Antibody Mutations Against an Anti-Sigma Factor Antagonist

The target is an anti-sigma factor antagonist from Bacteroidia.

Target sequence: MNIETKQVNSITIMKLGETNRLYALNANIAKEKMNEFLSQPKSRLIVDFEEISFIDSSGFGALLSALKTSKEHKSFIKLCNINKDVMELIELMQLDSIFDILQDQTACINSFSSVE

Starting antibody Fv, numbered sequentially along its heavy (H:) and light (L:) chains: VH: QVQLVESGGGVVRPGRSLRLSCAASGFTINSYSMNWVRQAPGKGLEWVAYITRRRGHKYYRDSVKGRFTISRDDSKNTLYLQMNSLRTEDTAVYYCARDLQLLISPILSHTGLDVWGLGTTVTVSS VL: DIVMTQSPLSLSVTPGEPASISCRSSQSLLSGRGLNLLDWYLQKPGHSPQLLIYLASNRASGVPDRFSGSGSGTEYTLKISRVEAEDVGVYYCMQTKRIALTFGQGTKLEIK

Folding the sequences together gives this model.
């Protein structure tokens, strides 16, 4: 798994790449990288799922760990570019009620500007 | 009977706004993902936007992002498309369509648009 | 975006004869769950579109068994075993794997 990061107006954008799966073999790598940023108070993280077409229980565990870290450190995580098939899996598991999900990076960036 | 009926189309100049409505009967709109699909005169079908069931996450084609807003009102069982900053290329018949939803089986959760409205015509001309 | 390419764009068929319509995608439509995320629609003259086939091969409710869908990955086919006069219209494939959702250009079916 390749994790690309960039900064836009003090927001970190993390793109999950080199694989189309977030799953048992790479979930810990993604978890550790997300928690590195989210353990910094008031940090703002956008996770881009453009290349991800599947998430298993380990992948969702990594996202839940990141959400827990964000609440513990008063930092913020937003998810975007989730494919329709993956979004339907998230809805089946009722995880769409606890994550802040928007269509793309621009929508996520704008959501930080309008509410804080 | 399951039915979708669009309204709110009309003739407007570029830069103006319209709000389309899609009244649903025979089912609860909140239980399904709902779509807007358009068809320009003499052209094929073009997906515009959808809103997910329950939580209402919204998705748009690139050419309408920032101008169009999909929404629903569960108390009125009605889907909306707010269209701002209209352009001549937005001229089309607009359909609302229900996504066939599987609440009980993951293997059938990817489904088609099984119920369509009659369409409402939007004409944007100078 | 995933580009959907239909072939042929126009088809003229004698009643009772078979018809076949192809749909090719610029990317695989196979989901991470092993589903082929491809639908087929028919728009009869003067009417709204109607769903024929979902998930590449499943007939929608009320669709006659003379309609069948097949294919996987990037290549999909809609077949009509015996064309009837009521089958006239424009056929569209649509992918549901990635946003934006995209349709093919359409295939117009006419009776000879």

All the structures and binding effects described here are predicted by computation, and none has been measured.

Trial 1. H:Y50, in CDR-H2, rests against target K84. What happens when H:Y50->Q replaces its ring with a polar amide?

Prediction: The mutation is expected to hurt, so the starting sequence remains the working design. The variant cannot be placed on the target with confidence, which leaves no contacts to explain the result.

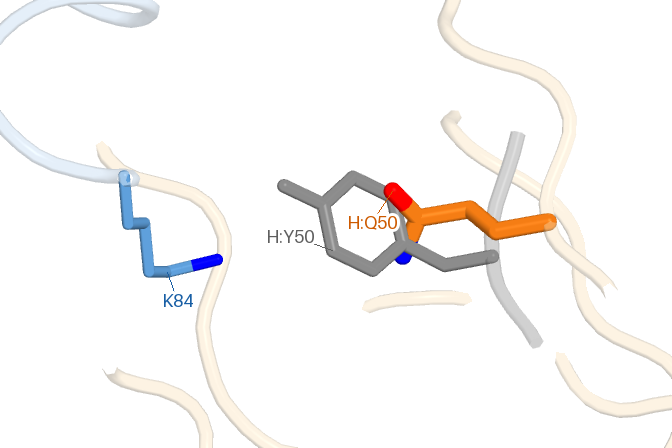
H:Y50->Q beside target K84, with the old side chain gray, the new one orange and the target residue blue. The close-ups each come from a single predicted structure, whose polar contacts are dashed; some don't hold up in repeat predictions, and the text doesn't count them.

Trial 2. What if H:Y50->A cuts the same ring beside target K84 down to a methyl group?

Prediction: Little change is expected, and the working design keeps tyrosine. Alanine makes no lasting target contact, while H:Q101 gains a hydrogen bond to target E88 and replaces H:H110 in packing against it. The ring seems dispensable, so its loss alone probably does not explain the glutamine result.

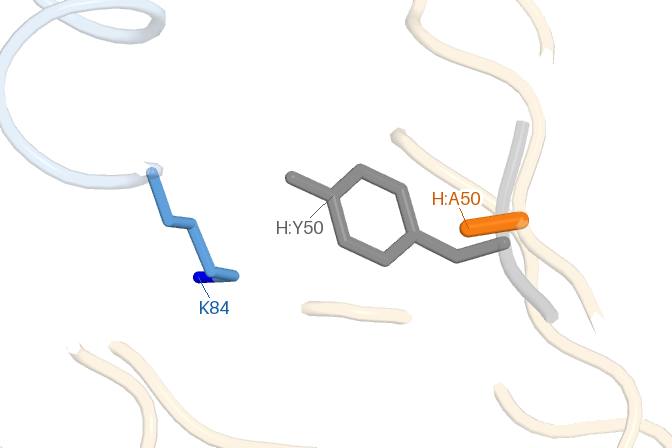
H:Y50->A beside target K84.

Trial 3. In CDR-L1, L:L37 lies against target D85. How does L:L37->R fare, exchanging a hydrophobic side chain for a positive one?

Prediction: It is expected to help greatly and enters the working design. Arginine still touches D85 and adds a salt bridge to target E88. Elsewhere, H:I104 meets target L92, and H:H110 stops packing against E88. Pairing with this acidic stretch of helix probably outweighs the cost of approaching the positive target K84.

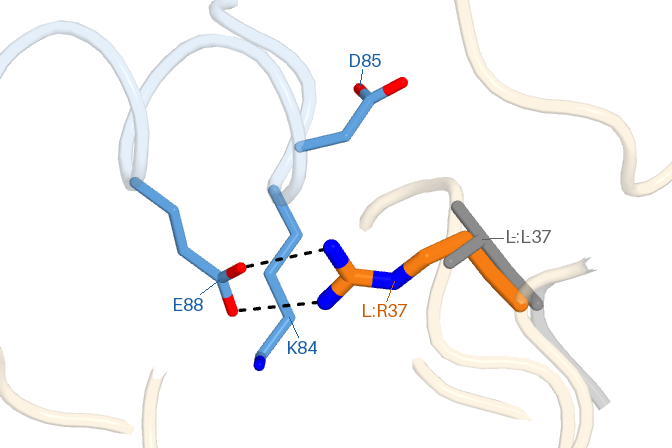
L:L37->R with target K84, D85 and E88.

Trial 4. H:Y59, in CDR-H2, leans on Q103 in a target loop. What does H:Y59->K do there?

Prediction: This should hurt badly, and the mutation is dropped. No reliable bound arrangement emerges. One possibility is that a flexible, charged chain cannot replace the broad surface that tyrosine offers Q103.

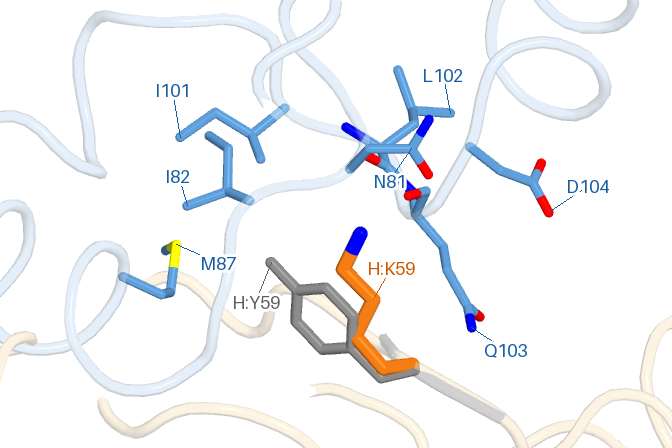
H:Y59->K, overlaid on the earlier design's pose, with target residues including M87, I101, Q103 and D104.

Trial 5. Return to H:Y50 and its contact with target K84. What follows from H:Y50->P, which constrains the backbone?

Prediction: Binding is expected to stay about level, so tyrosine stays. Proline has no stable target contact. H:I107 settles against target E88 and L89, and H:S109 hydrogen-bonds to E88, while packing on target E91 and L92 is reduced. As with alanine, adjustments in CDR-H3 may make up for the missing ring.

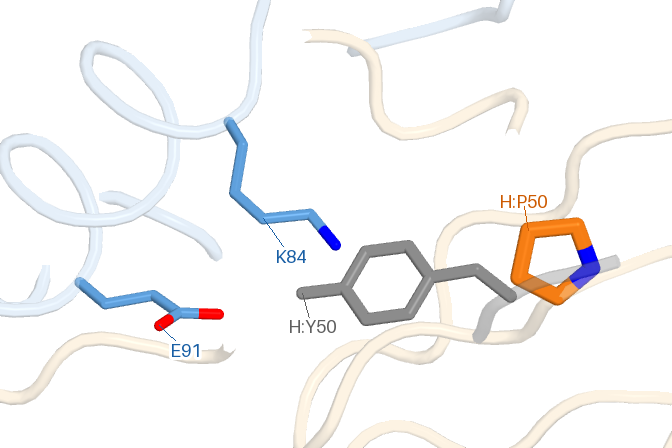
H:Y50->P with target K84 and E91.

Trial 6. H:T52, also in CDR-H2, sits against M87 and E91 on the target helix. How does the longer, acidic side chain of H:T52->E affect things?

Prediction: It is expected to hurt severely and is left out. The modelled complex is too uncertain to show contacts, but repulsion between the new glutamate and target E91 is a plausible cause.

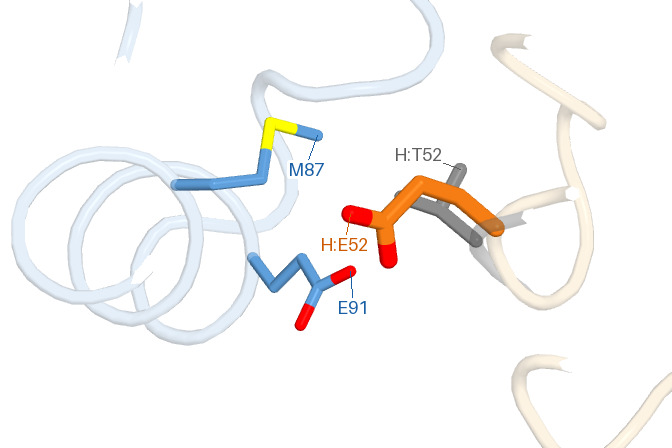
H:T52->E with target M87 and E91.

Trial 7. H:K58, in the same loop, only grazes target Q103. What comes of removing its charge with H:K58->A?

Prediction: The mutation should neither help nor hurt, and the working design is unchanged. Alanine brushes Q103 just as lightly. L:R33 gains contact with target L89, and H:I104 leaves target L92. The lysine side chain apparently contributes little.

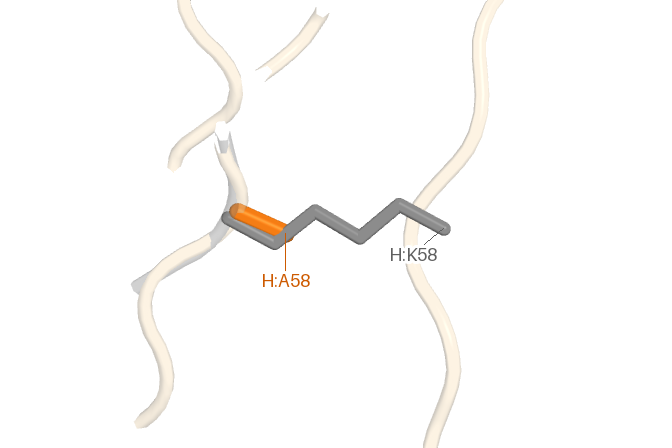
H:K58->A, with no target residue near enough to be drawn.

Trial 8. L:K97, in CDR-L3, shares a backbone-to-backbone hydrogen bond with target K84. What is the effect of making it aromatic with L:K97->F?

Prediction: Phenylalanine is expected to help a great deal and is carried forward. The backbone bond persists, L:R33 forms a salt bridge with target D85, and L:I99 meets target M87. L:R37 no longer holds its charge close to K84, though H:Y50 loses its K84 contact and L:R98 its hydrogen bond to target E50. The ring adds no contact itself, so it may act by reshaping the loop or by removing positive charge near K84.

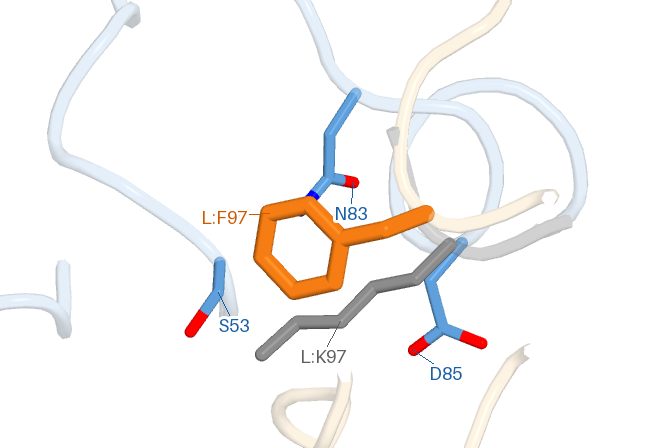
L:K97->F with target S53, N83 and D85.

Trial 9. H:D99 in CDR-H3 forms a salt bridge with target K84, and L:R98 in CDR-L3 forms one with target E50. What happens with H:D99->E and L:R98->K together, each preserving its charge?

Prediction: No appreciable difference is expected, and the pair is not adopted. Glutamate maintains the K84 bridge, whereas lysine gives up E50 and merely skims K84. H:I107 and H:S109 gain contacts around target E88 as H:T52 and H:Q101 lose contacts with target E91. These shifts may cancel.

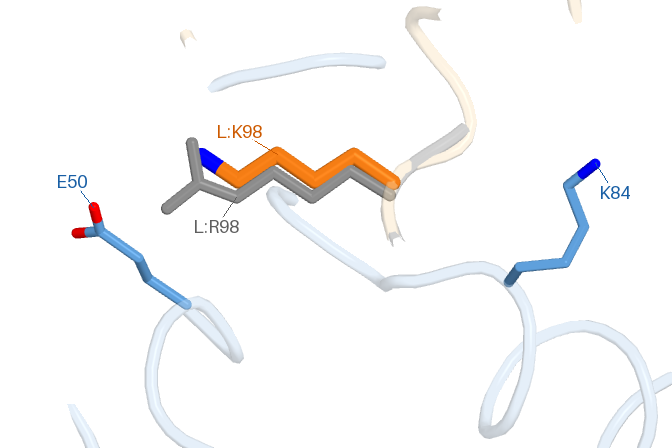
L:R98->K with target E50 and K84.

Trial 10. H:Y59 still rests on target Q103. How does H:Y59->T do, with a hydroxyl on a much smaller side chain?

Prediction: Threonine is expected to hurt, so tyrosine is retained. The new residue still touches Q103, but L:R98 loses its salt bridge to target E50. Taken with the lysine result, this suggests that the size or flat shape of the ring matters here.

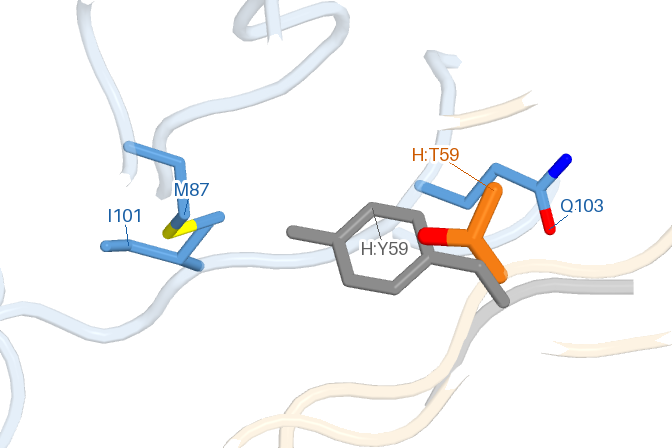
H:Y59->T with target M87, I101 and Q103.

Trial 11. H:T52 lies against target E91, and H:D99 pairs with target K84. What do H:T52->R and H:D99->E do in combination?

Prediction: Together they are expected to help, and both join the working design. Arginine forms a salt bridge with E91, and glutamate keeps the one with K84. H:I107 and H:H110 gain contacts around target E88, although H:R54 and H:H57 lose bonds to target D96. Charge pairing with E91 would also fit the earlier H:T52->E result, but neither of these two mutations is tested alone, so the credit belongs to the pair.

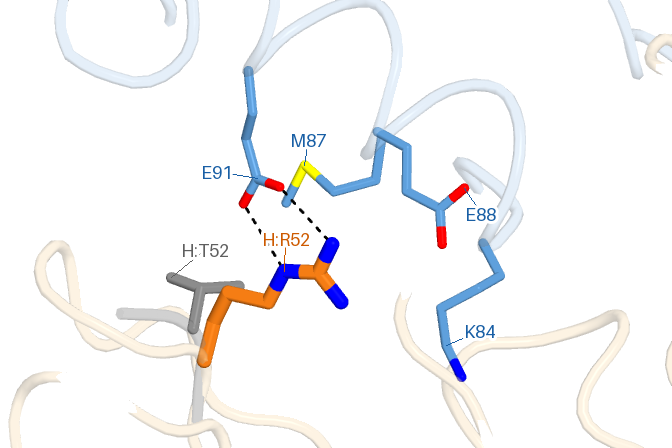
H:T52->R with target K84, M87, E88 and E91.

Trial 12. L:R37 now touches target K84 and forms salt bridges with target D85 and E88. What does a short, neutral side chain do here, in L:R37->S?

Prediction: This is expected to hurt greatly, and arginine stays. Serine holds no consistent contact, and L:S31 and L:R33 lose some of their hold on D85. New salt bridges from H:R52 and H:R53 to E88 apparently cannot replace a long, positive side chain at this position.

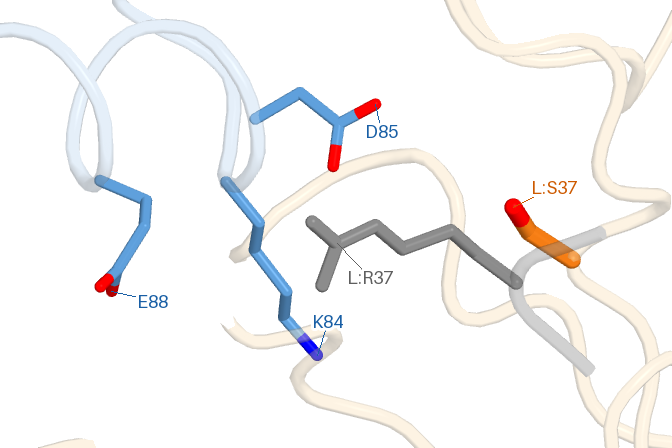
L:R37->S with target K84, D85 and E88.

Trial 13. In CDR-L1, L:S31 touches and hydrogen-bonds to target D85, while L:R37 spans target D85 and E88. What about L:S31->N with L:R37->K?

Prediction: The pair should hurt considerably, and neither mutation is kept. Asparagine preserves serine's contacts, but lysine bridges only to D85. L:R33 loses its backbone hydrogen bond to D85, while H:R53 gains a bridge to target E91. Lysine's compact charged tip may be unable to serve both acids, though asparagine could share the blame.

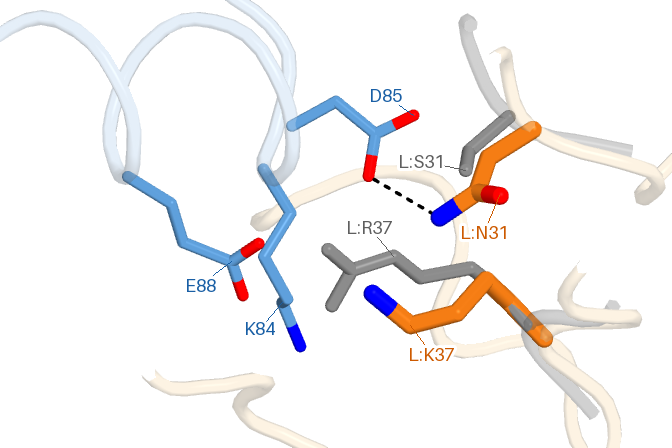
L:S31->N and L:R37->K with target K84, D85 and E88.

Trial 14. H:R55, in CDR-H2, lies along target loop residues D96 and S97, with a salt bridge to D96. Where does H:R55->N lead?

Prediction: Binding is expected to be much the same, and the working design keeps arginine. Asparagine hydrogen-bonds to D96, which suggests that a neutral polar contact is enough here.

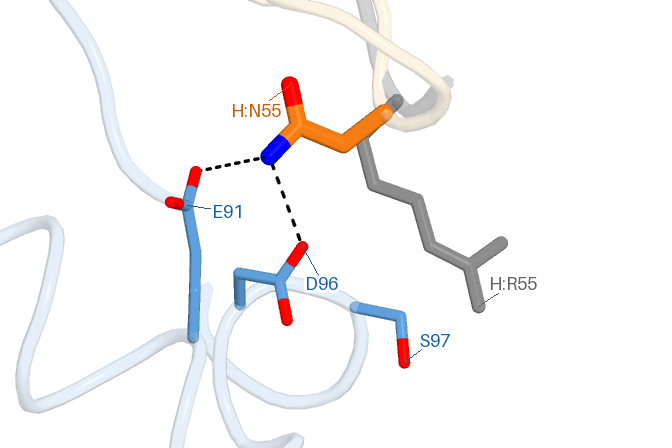
H:R55->N with target E91, D96 and S97.

The best design overall comes from trial 11. It carries L:L37->R, L:K97->F, H:T52->R and H:D99->E, and is predicted to bind far better than the start, with a confidently modelled interface.

Final sequence: VH: QVQLVESGGGVVRPGRSLRLSCAASGFTINSYSMNWVRQAPGKGLEWVAYIRRRRGHKYYRDSVKGRFTISRDDSKNTLYLQMNSLRTEDTAVYYCARELQLLISPILSHTGLDVWGLGTTVTVSS VL: DIVMTQSPLSLSVTPGEPASISCRSSQSLLSGRGLNRLDWYLQKPGHSPQLLIYLASNRASGVPDRFSGSGSGTEYTLKISRVEAEDVGVYYCMQTFRIALTFGQGTKLEIK

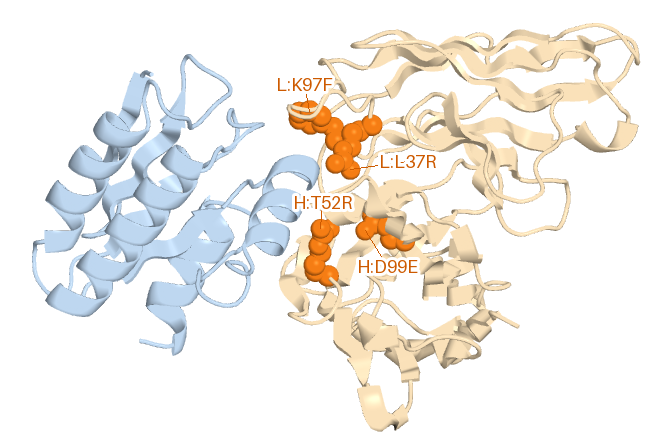
The whole final complex, with the target pale blue, the binder pale orange and the side chains that differ from the start as orange spheres.

What, then, does this target want from a binder? The predictions favor charges that complement its helix: arginine at L:37 to span target D85 and E88, supported by L:R33, and arginine at H:52 facing target E91 together with glutamate at H:99 facing target K84. They also favor phenylalanine over lysine at L:97, where the backbone makes the contact, and tyrosine at H:59 against target Q103.

There appears to be more freedom at H:55 and H:58, and H:50 tolerates alanine or proline, though not glutamine. The predictions argue against an acid at H:52, a short or hydrophobic side chain at L:37, and removing the ring at H:59. Positive charge alone is no recipe: it is favored where the side chain has the position and shape to reach the target's acids.